Editing a nanobody against a relaxase domain protein

The target is a relaxase/mobilization nuclease domain-containing protein from Eubacteriales: MAVNKTINKRTNTHGAMRNCIEYVLRQDKTSELLTYVTGPYCHNEINYDLVYRTFLEEKKMWNKDTGRMYAHNIISWHKDEQITPEQAFEFGKEFAENWFSGFQTLVAVHKDKDHIHCHLVTNSVSYEDGRK

The starting binder is a 120-residue nanobody: EVQLVESGGGLVQAGGSLRLSCAASGFTSSDAFYTWYRQAPGKEREWVAAISSRGRTMYADSVKGRFTISRDNSKNTVYLQMNSLKPEDTAVYYCNVFIPAEGGGIEDYWGQGTQVTVSS

A model of the two together, with the target as the first chain:
């Protein structure tokens, strides 16, 4: 069953954002073909340092580098739900465009023995107009 | 109050068709991200199809080419057209919607389900 989980924002710092991005992009949990950053992303590869820097530059560009740094949502399916990792990935990209339009979102699919997880890590500052 | 009410289930012969409806209320439908799930007895609930606010659709491999999800925002309703039904499609079908929550999160809501039974 798909379950959306939003992570607590009260400990939402630059370090927490970096650690979240690093966790979501761990190579032992993801396929390199199942990671994506929505919105503008000017690099040829996706790794945690480049994604983190991209999020920081957006905050600096709009001078909004305080308060909540990111949002972390997780959508999970049991393997028996007839969804493939590739379909979960497409679902995650559409989900981000639906709810996080105008904000860069890192989309990454993890799979474990029994579940497929789609992680969505969204910047708190919009690349379109700097809104939060 | 957000409510989802499914309808259109029933008993049908293999190879037949049914159209499920999910009537939604209590929120602005044009932003909604709708999903159909189903659950057969003794099994995990499984994803069937989704439709985004922009009208993009996705389907589980087991139903692709046979089922069509659609939406009518003027009626706050999402549909699942099910063709070429098979006994393995027998399940309770659930409508699900994802809605923004205050504070930046997303909440999901479920309907009560409608029974679909496909006899051989």

The site centers on the target's helical aromatics Phe91, Phe95 and Trp99, bordered by acidic Glu90, Glu94 and Glu97. The nanobody engages it with all three binding loops (CDRs), while its framework reaches target Met1 and Glu81. Numbering is sequential along each chain rather than following an antibody scheme. All structures and binding outcomes here are computed, not measured.

Q: In round 1, is predicted binding gained or reduced with Phe33 to Met in CDR1?

A: Gained, and this becomes the incumbent, the design that subsequent edits build on. Met33 keeps the ring's contacts with target Phe91, Glu94 and Phe95, dropping Asn98. A flexible hydrophobic chain may fit these aromatics more comfortably.

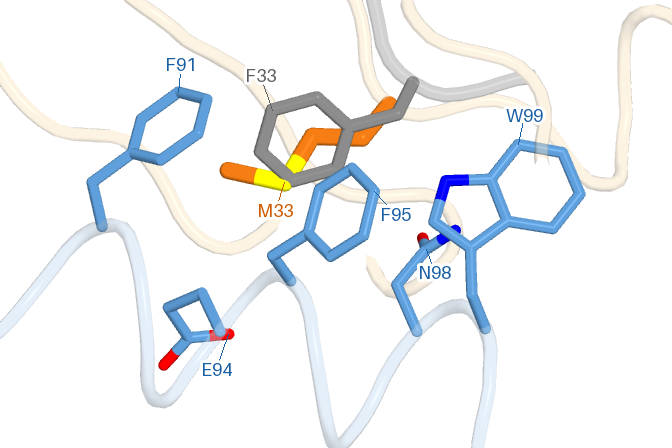
Phe33 to Met, old side chain gray and new orange, with target Phe91, Glu94 and Phe95 in blue. Throughout, dashed lines are the polar contacts of just the one model drawn; the text follows the consensus of the predictions, so the two can differ.

Q: What would you expect round 2's Gly104 to Leu, in CDR3, to do to binding?

A: Strengthen it, by prediction, so Leu104 joins Met33 in the incumbent. Glycine has no lasting contact, whereas leucine nestles against target Ala71, Phe100, Phe103 and Thr122, and its backbone hydrogen-bonds to Asn73. Covering this largely hydrophobic patch probably explains the gain.

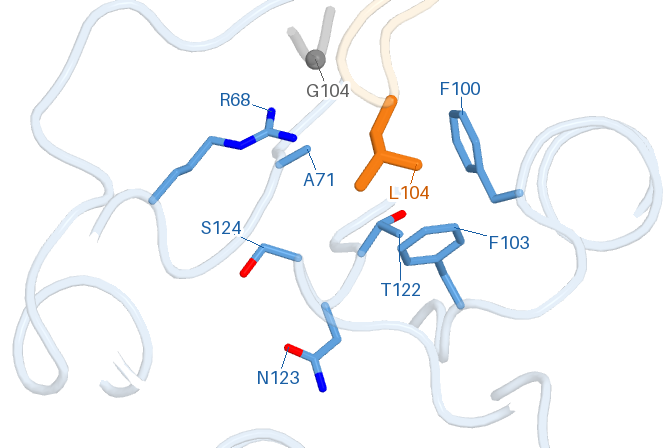
Gly104 to Leu near target Ala71, Phe100, Phe103 and Thr122, with the old binder overlaid on the new pose.

Q: Does round 3, with Asp31 to Lys in CDR1 and Ser53 to Gly and Arg54 to Gly in CDR2, improve or worsen binding?

A: Neither; the prediction looks neutral, and the incumbent stays. The glycines give up hydrogen bonds to target Glu94 and Asn98 and a salt bridge to Glu97. Binder Lys31 adds a hydrogen bond to target Asn98's backbone and leans on Trp99, perhaps compensating.

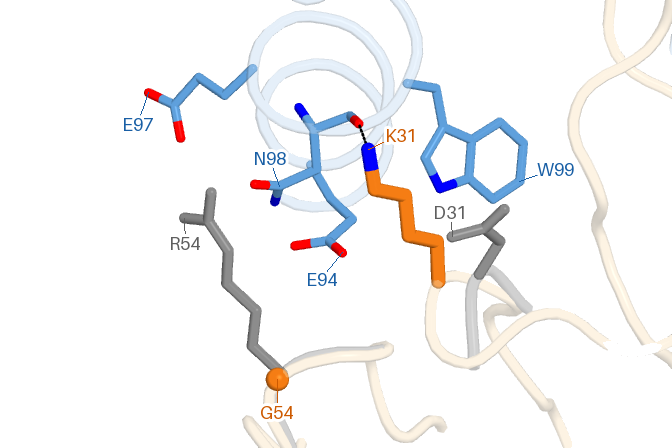
Asp31 to Lys and Arg54 to Gly, with target Glu97, Asn98 and Trp99.

Q: Does round 4's Gly103 to Ile, in CDR3, make the association less stable?

A: Yes, it is modelled as less stable. Isoleucine keeps the backbone hydrogen bond to target Arg68 and adds packing there, but binder Ile106 loses its backbone bond to target Asn73. The loop may need glycine's flexibility.

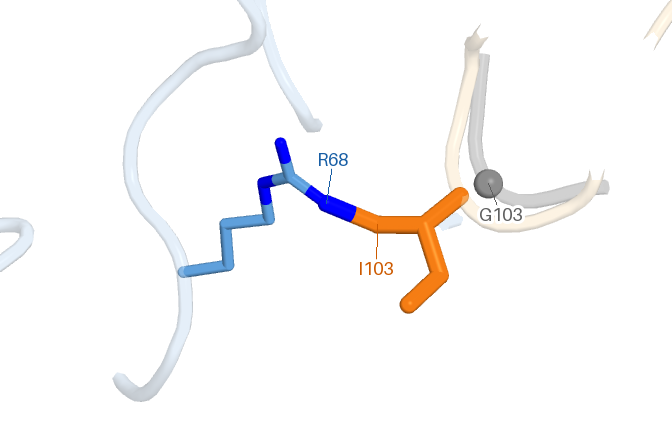
Gly103 to Ile beside target Arg68.

Q: Would round 5's CDR3 variant, Gly103 to Met, Leu104 to Arg and Asp108 to Asn, be a stronger or weaker candidate?

A: Far weaker, the prediction suggests. Arg104 abandons leucine's patch for a backbone bond with target Asn4, while Met103 shifts from target Arg68 to Phe95, Trp99 and Phe100. Binder position 108 stays peripheral, and framework contacts with target Glu81 vanish. The hydrophobic patch may reject a charge, though no edit is isolated.

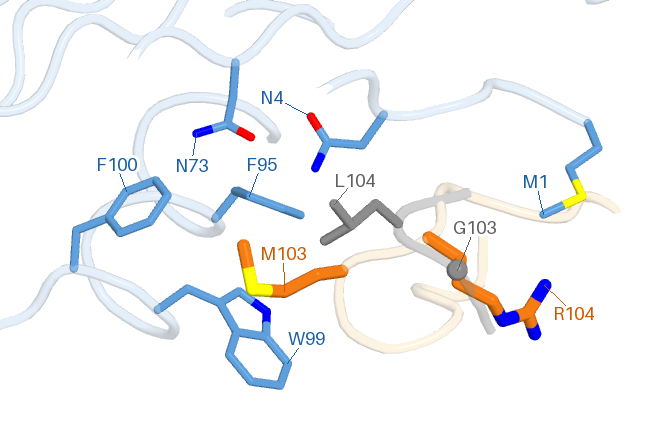
Leu104 to Arg and Gly103 to Met near target Asn4, Phe95 and Trp99, with the old binder overlaid on the new pose.

Q: Is round 6's Tyr59 to Ser, in CDR2, better, worse or the same as the incumbent?

A: Worse for predicted binding. Either residue hydrogen-bonds through its backbone to target Gln87, so local contacts don't explain it. Elsewhere, binder Ile106 loses its bond to target Asn73.

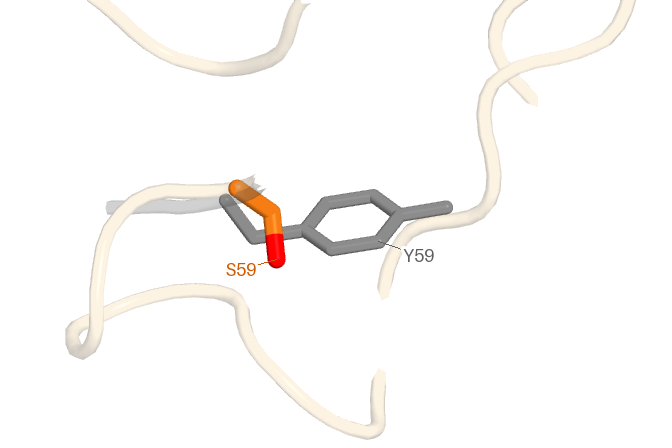
Tyr59 to Ser, with no target residue near enough to draw.

Q: In round 7, is binding gained or reduced with Ile106 to Tyr in CDR3?

A: Greatly reduced, as computed. Tyrosine reaches target Asn4, Ile74 and Ile75, but surrenders isoleucine's contacts with Trp99 and Phe100 and its backbone bond to Asn73. The ring seems too bulky to sit where isoleucine does.

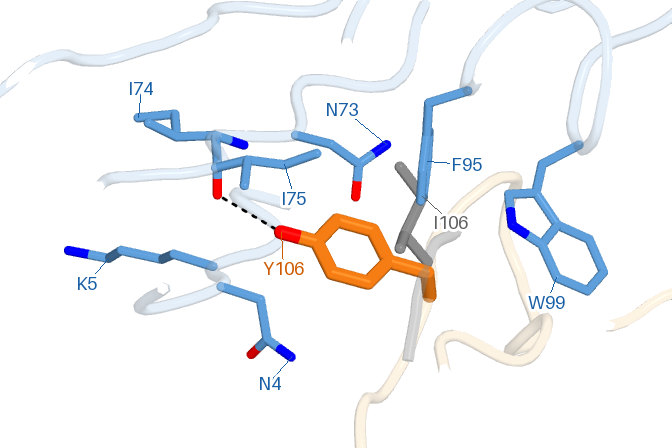
Ile106 to Tyr among target Asn4, Asn73, Ile75 and Phe95.

Q: What would you expect from round 8's Asp31 to Ile in CDR1, with Phe98 to Leu and Ile106 to Leu in CDR3?

A: Much weaker predicted binding. Binder Leu98 loses phenylalanine's contact with target Ile75. Binder Leu106 leaves target Phe95 and moves its backbone bond from Asn73 to Asn4. Although Ile31 adds packing against target Trp99, framework bonds to Trp77 and Glu81 disappear. Shape apparently matters alongside hydrophobicity, but blame can't be assigned to one edit.

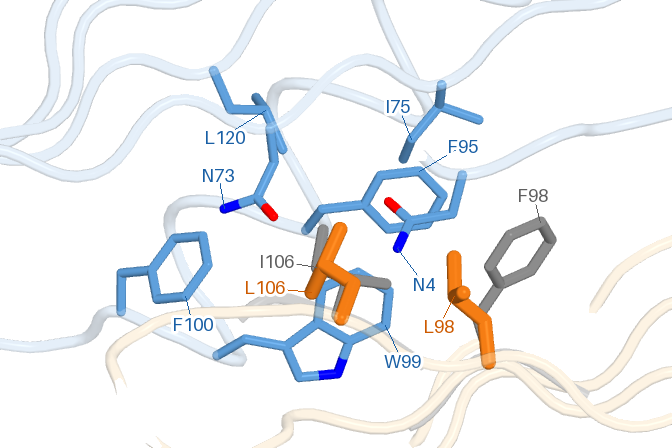
Ile106 to Leu and Phe98 to Leu, with target Asn73, Ile75, Phe95 and Trp99.

Q: Does round 9's Phe98 to Ser improve or worsen binding?

A: It worsens predicted binding sharply. The CDR3 phenylalanine rests against target Ile75, Phe95 and Trp99, which small, polar serine is unlikely to cover. The variant can't be placed reliably, so its contacts are unknown.

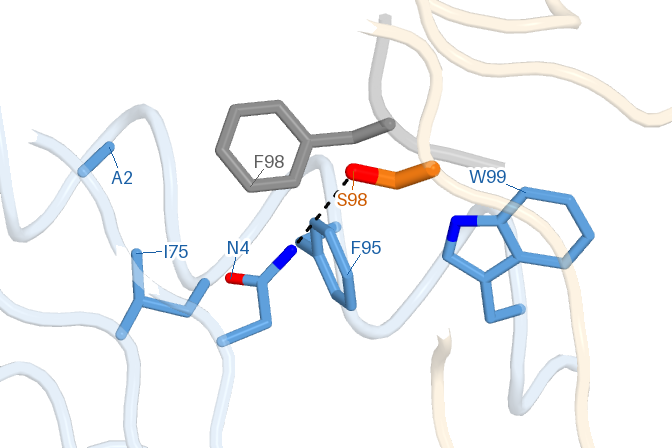
Phe98 to Ser with target Ile75, Phe95 and Trp99.

Q: Does round 10's Pro100 to Leu, in CDR3, destabilize the association?

A: Yes, the modelled association is far less stable. Leucine keeps proline's contact with target Trp99 and adds Phe100, but binder Phe98 loses target Ile75, and binder Met58 and Tyr59 lose target Gln87. Proline's rigidity may help position the wider interface.

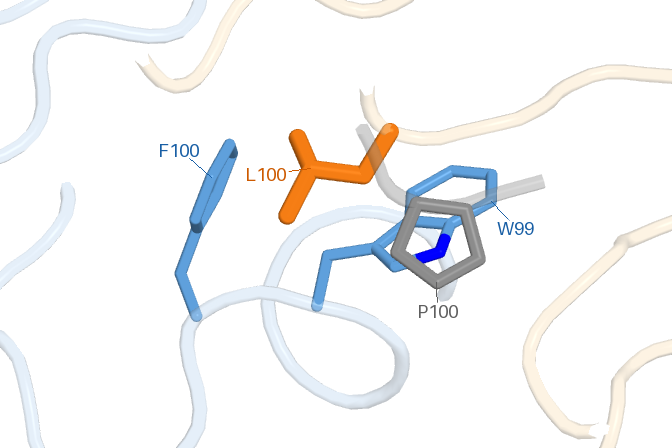
Pro100 to Leu beside target Trp99 and Phe100.

Q: Would round 11's Met33 to Leu, Phe98 to Leu and Leu104 to Gly make a stronger or weaker candidate?

A: A far weaker one, by prediction. These CDR1 and CDR3 edits alter three residues that meet the target's aromatics, and no trustworthy arrangement emerges. Undoing round 2 plausibly contributes, though the effects can't be separated.

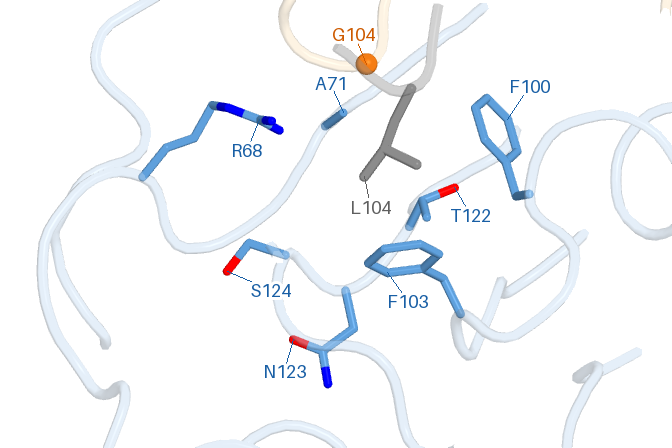
Leu104 to Gly with target Ala71, Phe100, Phe103 and Thr122.

Q: Is round 12, with Arg54 to Gln and Arg56 to Lys in CDR2 plus Leu104 to Ile, better, worse or the same?

A: Far worse in computed binding. Binder Gln54 forfeits the salt bridge to target Glu97, while Lys56 pairs with target Glu90 as well as Glu94. Binder Ile104 keeps leucine's partners, but Ile106 loses its bond to target Asn73. Since round 3 tolerates losing Arg54, isoleucine's branching near the backbone is one suspect, though unproven.

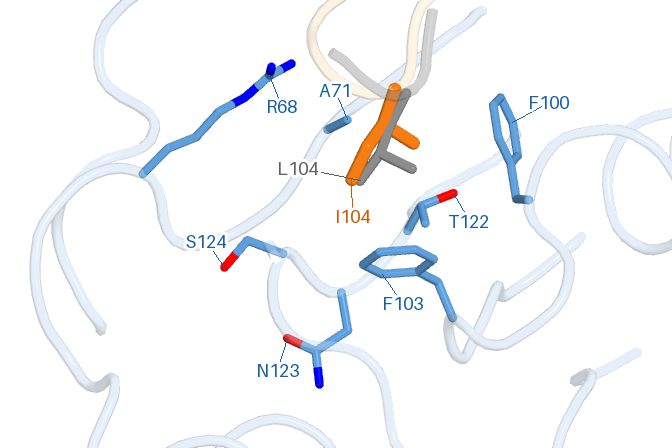
Leu104 to Ile with target Ala71, Phe100, Phe103 and Thr122.

Q: In round 13, is binding gained or reduced with Met33 to Gln in CDR1?

A: Predicted binding is greatly reduced. Glutamine still meets target Phe91 and Phe95 and adds Trp99, but burying a polar amide among aromatics is probably costly. Binder Phe98 and Ile106 also lose, respectively, packing with target Ile75 and the bond to Asn73.

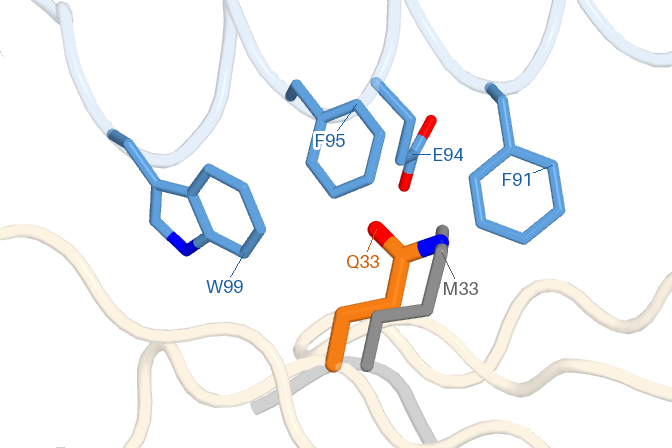
Met33 to Gln among target Phe91, Phe95 and Trp99.

Q: What would you expect from round 14's Asp31 to Leu and Thr35 to Gln in CDR1, with Ile99 to Leu in CDR3?

A: Weaker binding is predicted. Binder positions 31 and 99 relate to target Trp99 much as before. Gln35 loses threonine's contact with target Phe91, and binder Trp47 loses that ring too, which may account for the decline, though the edits come together.

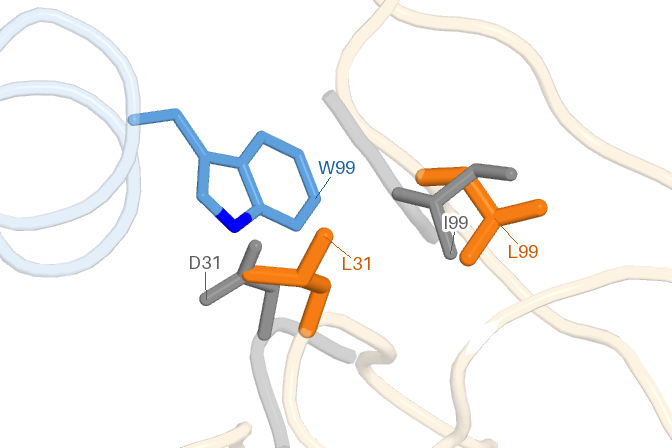
Asp31 to Leu and Ile99 to Leu beside target Trp99.

Q: Does round 15, with Asp31 to Lys and Ala32 to Asp in CDR1 and Ser53 to Gly in CDR2, improve or worsen binding?

A: It improves predicted binding and becomes the incumbent. Lys31 trades a backbone bond to target Trp99 for packing against Asn98 and Trp99. Binder Asp32 only grazes target Trp99, Gly53 sheds serine's hydrogen bonds, and Arg56 loses its salt bridge to target Glu94. Compared with round 3, this design keeps Arg54 and adds Asp32; either could matter, and the contacts don't settle which.

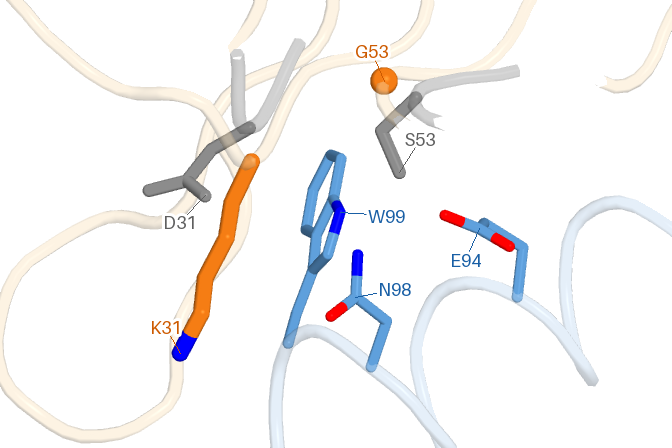
Asp31 to Lys and Ser53 to Gly, with target Glu94, Asn98 and Trp99.

The best design carries Asp31 to Lys, Ala32 to Asp, Phe33 to Met, Ser53 to Gly and Gly104 to Leu, and is predicted to bind far better than the start: EVQLVESGGGLVQAGGSLRLSCAASGFTSSKDMYTWYRQAPGKEREWVAAISGRGRTMYADSVKGRFTISRDNSKNTVYLQMNSLKPEDTAVYYCNVFIPAEGLGIEDYWGQGTQVTVSS

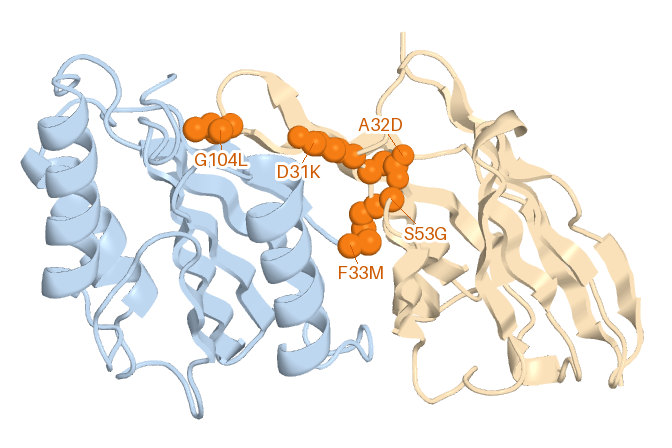
The final complex, target pale blue and binder pale orange, with side chains that differ from the start as orange spheres.

For this target, the predictions favor hydrophobic side chains of well-matched shape: binder Met33 against target Phe91 and Phe95, aromatic Phe98 against target Ile75, Phe95 and Trp99, Leu104 on the patch around target Phe100 and Phe103, and Ile106 against target Phe95, Trp99 and Phe100. They also favor keeping binder Pro100, Gly103 and Tyr59, along with CDR3's backbone bonds to target Asn73. Around this core, the best design sets binder Trp47 against target Glu81 and Phe91, and CDR2 arginines against the acidic rim.

The predictions argue against polar replacements at binder positions 33 and 98, a bulky ring at 106, extra bulk at 103 and, less certainly, a charge at 104. A new contact counts for little when it comes at the expense of that core.